# Side-chain swaps on a minibinder for a MarR-family regulator

The target was a MarR-family transcriptional regulator from Thermoplasmatales, possibly just one domain of it.

Target sequence: MITTPKSYEVWKEFIKTWKIWYRASEKNLINLGISTVEYRILKNLYERGPLPMIELANINMVTQGWITGVVDKMEKNGYVKRDRSQNDRRVINISITEKGIEFFKHIAELHLNYIDMTLQDFTDYDMNEMIKLLQRVQENVNKLSE

Starting binder: MSEAARERLRRKLREIRRLFRAKREAEGDDDEELAETFERQARFLEANIEDAKSDQDGKNVDAALSSLHFFALN

Predicted starting complex, target first:
Amino acid sequence: MITTPKSYEVWKEFIKTWKIWYRASEKNLINLGISTVEYRILKNLYERGPLPMIELANINMVTQGWITGVVDKMEKNGYVKRDRSQNDRRVINISITEKGIEFFKHIAELHLNYIDMTLQDFTDYDMNEMIKLLQRVQENVNKLSE
Amino acid sequence: MSEAARERLRRKLREIRRLFRAKREAEGDDDEELAETFERQARFLEANIEDAKSDQDGKNVDAALSSLHFFALN
């Protein structure tokens, strides 16, 4: 049996951390009254403006039929609305409503506080060093993918 | 999307389920939250496989299956 390289240990710890954060994040959002998919829809509409249904499906890696059901629920709750595109009347855009913006901002603030809590015993120095190390990994991967 | 393409996605999901179960058994893993998260995602993808109509739907579902595969084995 060969020993595990240090680089592979780093890889495994990163993946374990990502899984833990993802599960915790998903539970936090559910407790706040929103699914991960719904949160991502509101975030993208808030940051990017109106988007067509097919774009929302692609962003979430789901079928258009599936995302339509989610959007129907969100529209019924008053968070989003359908509008025809001014450039192409065949295109239906989904836009965030004022109620949706208020809800998204509230949830986003609480969610950011949750992330802060998961790192509350880290110093700014620790967090900056972690960011630098993670960015170095990104740079190495990007160079290899060229 | 063809029925052959849909069946390919079904087989991929079945294999991912099999691999996840085998990994948990081999490692003696009894983390119930992990198992519940996996099954919720697997059922979600199963529904999307059956709902897929276009080739783009199929590509979206295939990408999601690759993500579940990664989750299951790492």
């Amino acid at each position: 049996m060969i020993t595990t390289p240090k680089s592979y240990e780093v890889w495994k710890e990163f993946i374990k951390t990502w899984k833990i954060w993802y599960r915790a994040s998903e539970k936090n959002l559910i407790n706040l009254g929103i699914s991960t998919v719904e949160y991502r829809i509101l975030k993208n509409l808030y940051e990017r403006g109106p988007l067509p249904m097919i774009e929302l499906a692609n962003i979430n890696m789901v079928t258009q039929g599936w995302i339509t059901g989610v959007v129907d629920k969100m529209e019924k709750n008053g968070y989003v609305k359908r509008d025809r595109s001014q450039n192409d009347r065949r295109v239906i855009n989904i836009s965030i409503t004022e109620k949706g913006i208020e809800f998204f901002k509230h949830i986003a603030e609480l969610h950011l506080n949750y992330i802060d809590m998961t790192l509350q015993d880290f110093t700014d120095y620790d967090m900056n060093e972690m960011i630098k190390l993670l960015q170095r990994v990104q740079e190495n991967v990007n160079k290899l993918s060229e | 999307m063809s029925e052959a393409a849909r069946e390919r996605l079904r087989r991929k999901l079945r294999e991912i389920r099999r691999l996840f179960r085998a990994k948990r058994e081999a490692e003696g893993d009894d983390d119930e939250e992990l198992a519940e998260t996996f099954e919720r995602q697997a059922r979600f993808l199963e529904a999307n496989i059956e709902d897929a109509k276009s080739d783009q739907d199929g590509k979206n579902v295939d990408a999601a299956l690759s993500s579940l595969h990664f989750f299951a084995l790492n």

The 74-residue binder sat against the target through its second and third helices. Its D31, E33 and R40 formed salt bridges with target R23, K27 and E26, respectively. Binder F44, N48, D51, D57, N60 and A63 gathered around the target's M61–T63 loop and neighboring helices, while F70, F71 and N74 met the patch of target W11, I15, W18 and K19.

All structures and binding effects here were computed, and only experiments could confirm them. Each mutant was built on and compared with the incumbent, the best design so far. Swaps always refer to binder residues.

## F44R + F71Y

F44, in helix 2, lay against target V62 and W66. F71, in helix 3, packed against target W18 and K19 and made a backbone hydrogen bond to K19.

Predicted affinity rose, and this mutant became the incumbent. Y71 kept the old contacts, while R44 touched only W66. Binder N48 gained contact with target V62 and a hydrogen bond to the T63 side chain. That closer fit may have helped, but neither swap could be credited alone.

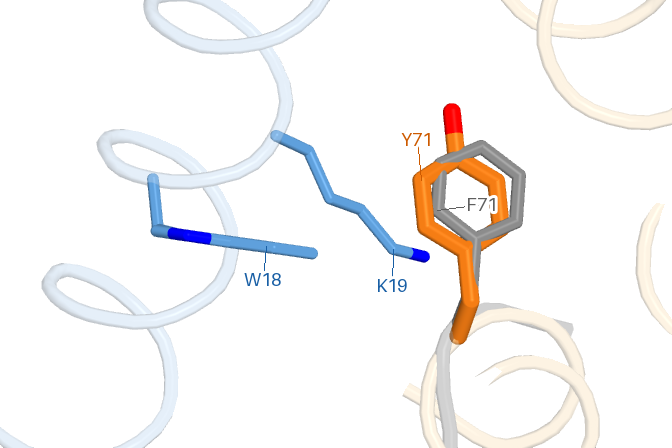
F71Y beside target W18 and K19, with the old side chain gray, the new one orange and target residues blue. Here and below, any dashes link polar atoms that lie close in one sampled model; a bond that most other predictions lack is treated as absent in the text.

## A52N + Y71E

A52, in a loop, grazed target T63, and Y71 rested on target W18 and K19.

Predicted affinity was far lower, and no reliable binding mode emerged. Glutamate might seem a match for lysine, but it probably replaced the ring's broad packing surface poorly.

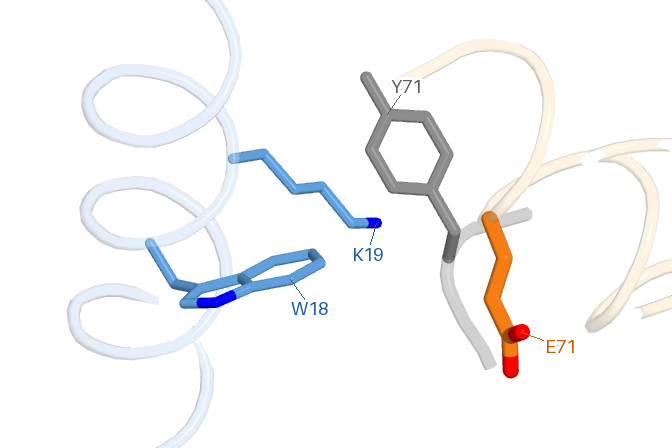
Y71E with target W18 and K19.

## A47Q + A52D

Both alanines sat at the fringe, A47 of helix 2 near target W66 and A52 near target T63.

The mutant had much lower predicted affinity and no trustworthy placement. Light contact need not mean spare room, and the larger polar side chains may have crowded this region.

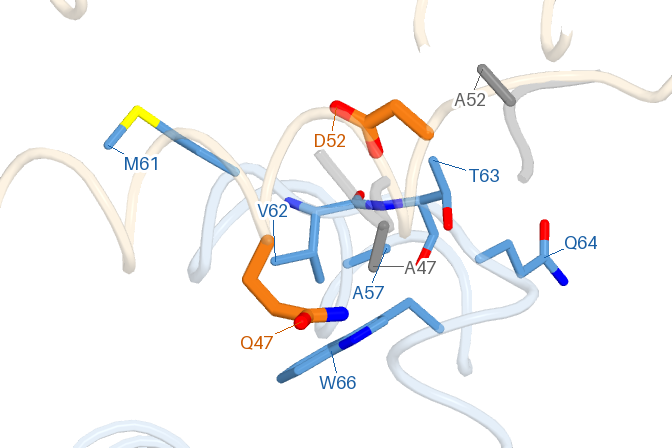
A47Q + A52D laid onto the earlier design's pose, with target A57, M61, V62, T63, Q64 and W66.

## T37H + Y71Q

T37, in helix 2, touched target Y22, while Y71 covered target W18 and K19.

Predicted affinity fell steeply, leaving the binder's position uncertain. Losing the ring at 71 was again a suspect, although histidine could also have been too bulky beside Y22.

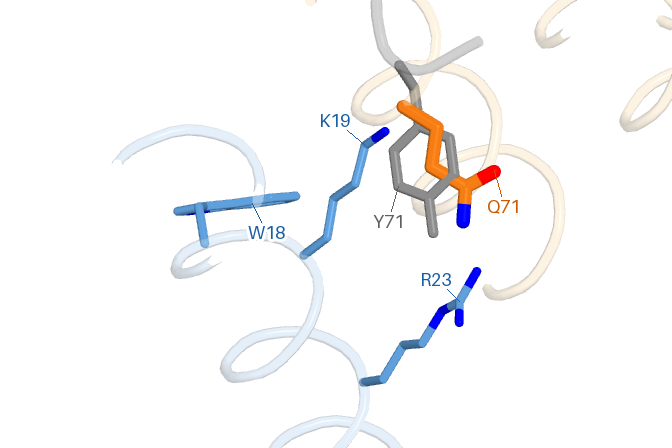
Y71Q near target W18, K19 and R23.

## R40H + R44F

In helix 2, R40 paired with target E26 and R44 leaned on target W66.

A large drop in predicted affinity followed, with no dependable model of the complex. The starting design had accommodated F44, so suspicion fell on histidine at 40, which is shorter than arginine and usually uncharged.

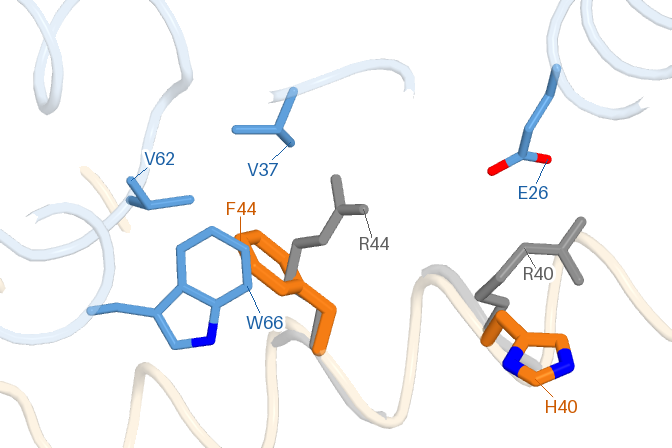
R40H + R44F superimposed on the earlier design's pose, with target E26, V37, V62 and W66.

## E33D + D57A

E33 of helix 2 formed a salt bridge with target K27. D57 of helix 3 touched target T63 and hydrogen-bonded to the backbone of target Q64.

Predicted affinity was far lower, and the docking was unresolved. Aspartate shortens the reach toward K27, and an alanine side chain cannot hydrogen-bond, so either swap could have hurt.

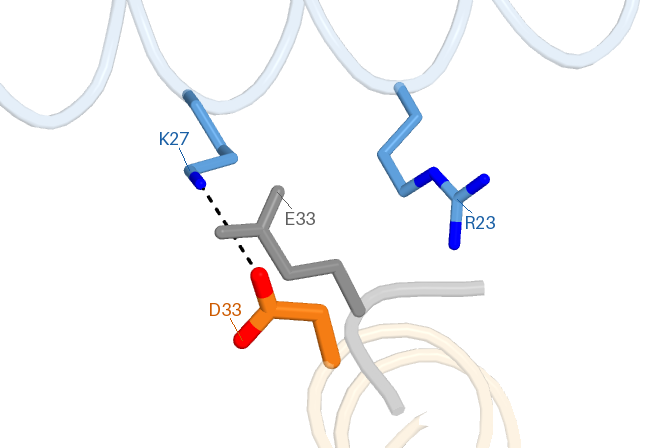
E33D beside target R23 and K27.

## L34F + Y71L

L34, in helix 2, only brushed target K19 and R23. Y71 engaged target W18 and K19.

This pair lowered predicted affinity. F34 packed against both basic residues, but L71 kept only W18, losing the packing and backbone hydrogen bond with K19. Hydrophobicity alone seemed insufficient at 71.

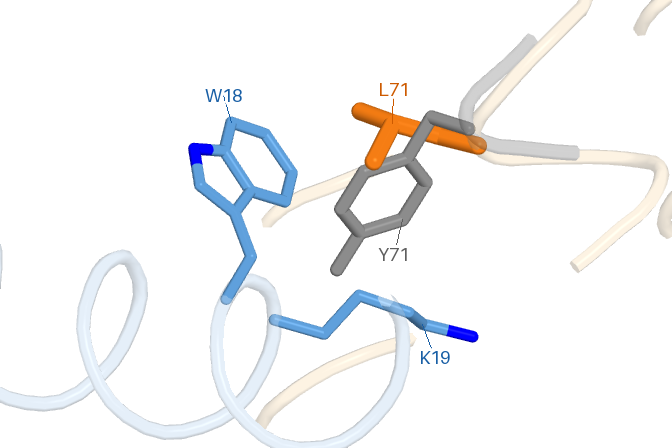
Y71L against target W18 and K19.

## D57L + Y71V

D57 contacted target T63 and the Q64 backbone, and Y71 lay across target W18 and K19.

Predicted affinity dropped sharply, and the binder could not be placed reliably. Removing a hydrogen-bond acceptor and an aromatic ring may have weakened separate anchors at once.

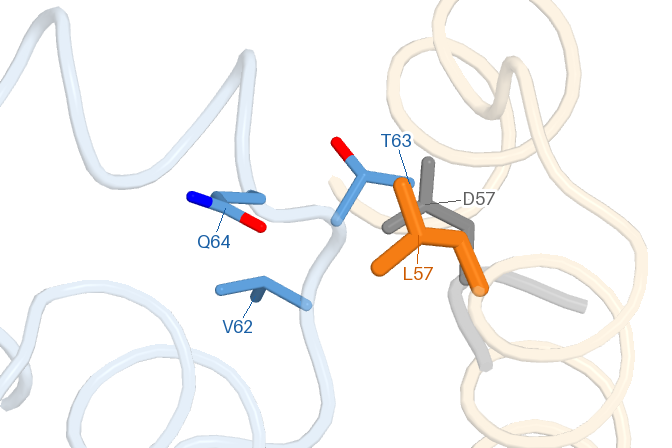
D57L overlaid on the earlier design's pose, with target V62, T63 and Q64.

## E33H + N60Q

E33 paired with target K27. N60, in helix 3, packed against target M61 and V62 and hydrogen-bonded to target N58 and the V62 backbone.

The result was much lower predicted affinity, without a credible docked structure. Histidine removes the negative charge, while glutamine's extra carbon could push the amide out of register with its partners.

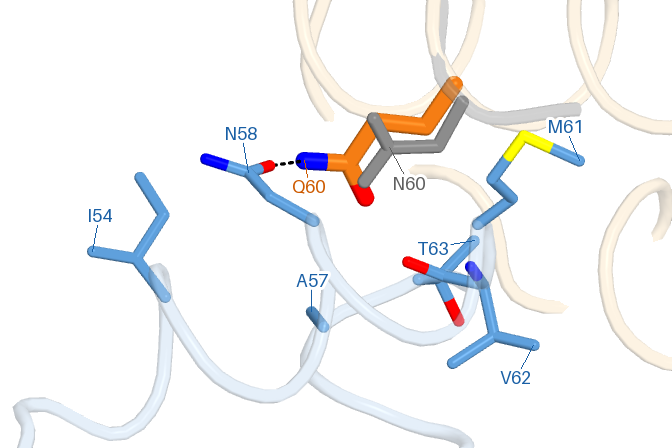
N60Q among target I54, A57, N58, M61, V62 and T63.

## E33I + Q56Y

E33 held the salt bridge to target K27, and Q56 of helix 3 hydrogen-bonded to target N58.

Predicted affinity came out far lower, with no settled orientation. Isoleucine cannot form a salt bridge and tyrosine may not fit where glutamine did, but their effects could not be separated.

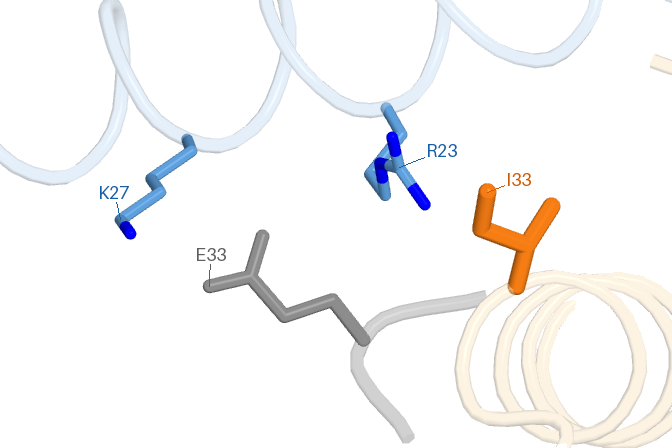
E33I placed on the earlier design's pose, with target R23 and K27.

## D57Q

D57 sat against target T63 and accepted a hydrogen bond from the target's Q64 backbone.

This swap alone cut predicted affinity severely and left no convincing binding mode. The site apparently needed a short, negatively charged acceptor. That sensitivity could also account for the mutants containing D57A and D57L.

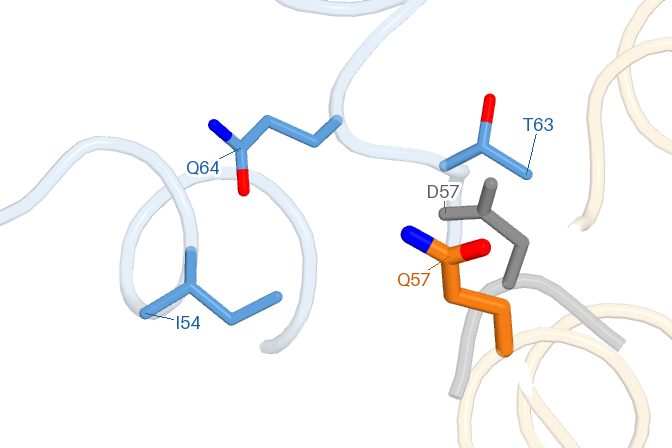
D57Q near target I54, T63 and Q64.

## L34D + S67L

L34 made only glancing contact with target K19 and R23, as did S67 of helix 3 with target M61.

Predicted affinity was higher, and the mutant took over as incumbent. D34 formed salt bridges with K19 and R23, and L67 packed against M61. Binder T37 also gained contact with target R23, and Q56 with target N58. Both swaps suited their surroundings, an acid beside positive charges and a hydrocarbon beside methionine, so either could have contributed.

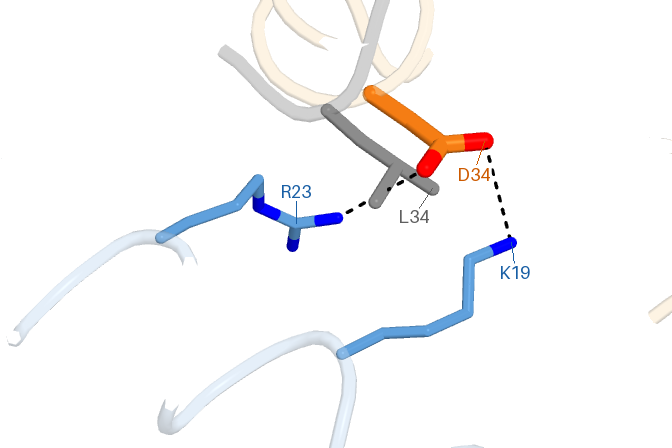
L34D with target K19 and R23.

## D31T + D34N

D31, in a loop, formed a salt bridge with target R23, and D34 did so with target K19 and R23.

Predicted affinity was essentially unchanged, and the incumbent stayed. T31 had no lasting contact, but N34 touched and hydrogen-bonded to R23, and binder D51 gained a hydrogen bond to the target's W66 backbone. These salt bridges therefore seemed replaceable, cautioning against crediting the previous gain to charge alone.

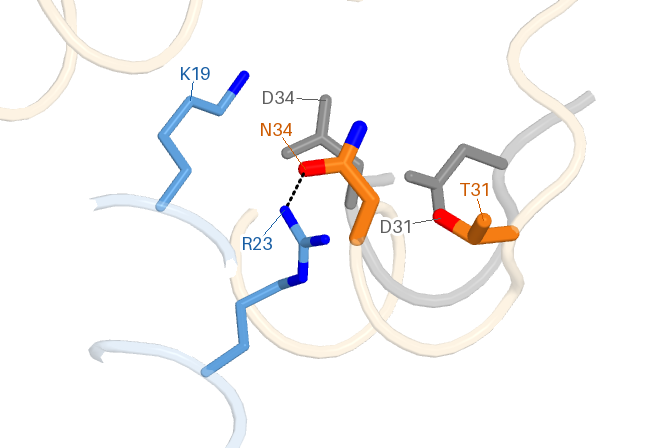
D31T + D34N beside target K19 and R23.

## N60F + N74F

N60 hydrogen-bonded to target N58 and the V62 backbone while touching M61 and V62. N74, at the binder's tail, touched target I15.

Predicted affinity declined. F60 spread over target I54, A57, N58, M61 and V62 without hydrogen bonds, and F74 stayed on I15. Binder Q56 lost its hold on target N58, and binder K23 came close to the like-charged target K19. Broader packing apparently did not repay the lost polar contacts.

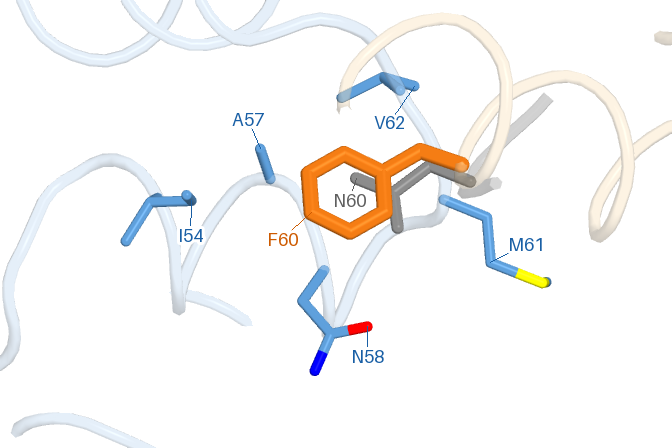
N60F among target I54, A57, N58, M61 and V62.

## A63K

A63, in helix 3, packed against target M61.

Lysine gave higher predicted affinity, making this the new incumbent. K63 still touched only M61. Its long hydrocarbon stem might cover methionine better, but the contacts did not explain the gain.

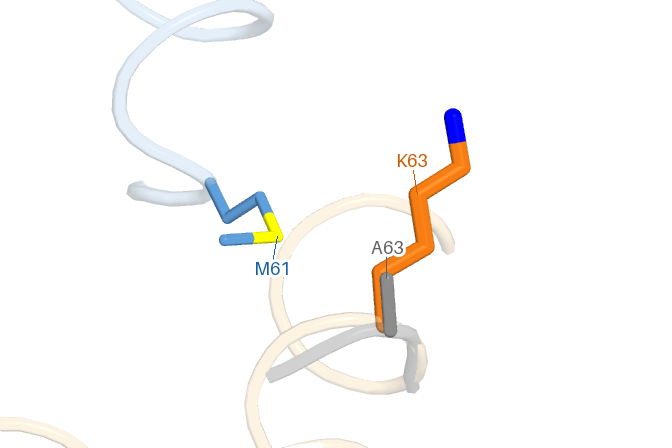
A63K next to target M61.

## R44Y + N60D

R44 rested on target W66. N60 touched target N58, M61 and V62, hydrogen-bonding to N58 and the V62 backbone.

Predicted affinity was far lower. Y44 found no steady partner, and D60 touched N58 and M61 but lost the hydrogen bonds. Binder Q56 also let go of target I54 and N58. Aspartate lacks asparagine's hydrogen-bond donor, which plausibly mattered alongside the lost W66 packing.

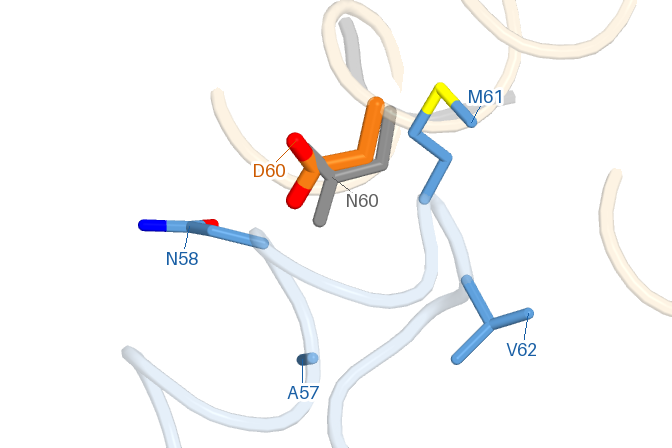
N60D with target A57, N58, M61 and V62.

## N48A + A64S

N48, in helix 2, packed against target V62, T63 and W66 and hydrogen-bonded to T63's side chain and backbone. A64, in helix 3, skimmed target M61.

The mutant's predicted affinity was lower. A48 hardly reached T63, and helix 2 lost contacts with target Y22 and W66. New hydrogen bonds joined S64 to the target's M61 backbone, Y71 to target R23 and N74 to target W11, but seemingly could not replace N48's anchoring.

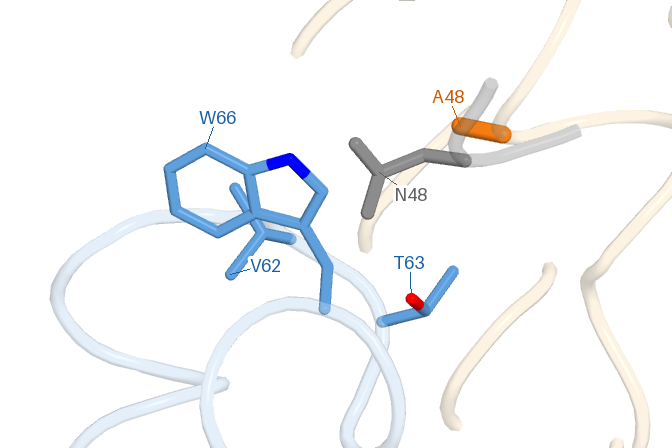
N48A near target V62, T63 and W66.

## R44F

R44 packed against target W66.

Restoring phenylalanine left predicted affinity about level, so the incumbent was kept. F44 touched target V62 and W66, but binder N48 lost V62, and binder T37 and Q41 lost target Y22. These changes may have balanced out. The result also pointed to R40H as the damaging swap in R40H + R44F.

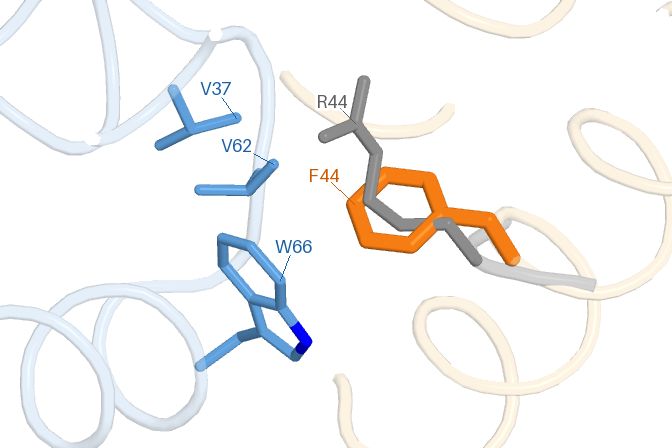
R44F beside target V37, V62 and W66.

## What the target wants

The best design carried L34D + F44R + A63K + S67L + F71Y. It had a confidently modelled interface and far higher predicted affinity than the start.

Final binder: MSEAARERLRRKLREIRRLFRAKREAEGDDDEEDAETFERQARRLEANIEDAKSDQDGKNVDKALSLLHFYALN

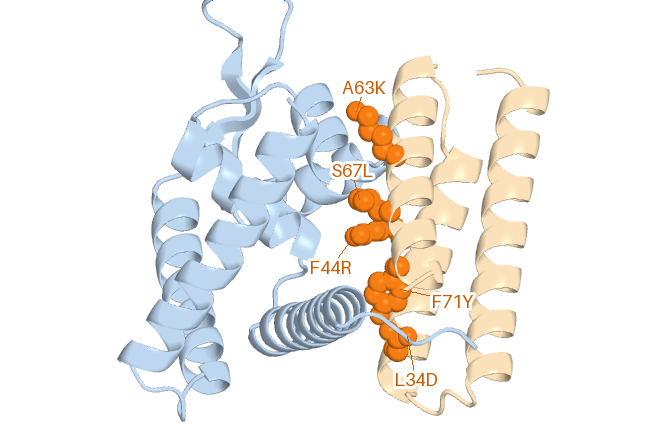
The final complex, with the target pale blue, the binder pale orange and side chains that differ from the start as orange spheres.

The predictions favored short polar side chains around the target's N58–W66 stretch: binder D57 most clearly, with N48 and N60 supported by paired swaps. Target M61 suited long side chains, lysine at binder 63 and probably leucine at 67. Arginine or phenylalanine at 44 served against target W66, and an aromatic ring at 71 appeared best against target W18 and K19.

On the charged face, the predictions favored keeping binder E33 opposite target K27 and R40 opposite target E26, though neither was changed alone. At 34, facing target R23, aspartate or neutral asparagine appeared acceptable. The changes to avoid, by these predictions, were replacing D57, removing the ring at 71, altering the amides at 48 and 60, and, more tentatively, enlarging the alanines at 47 and 52.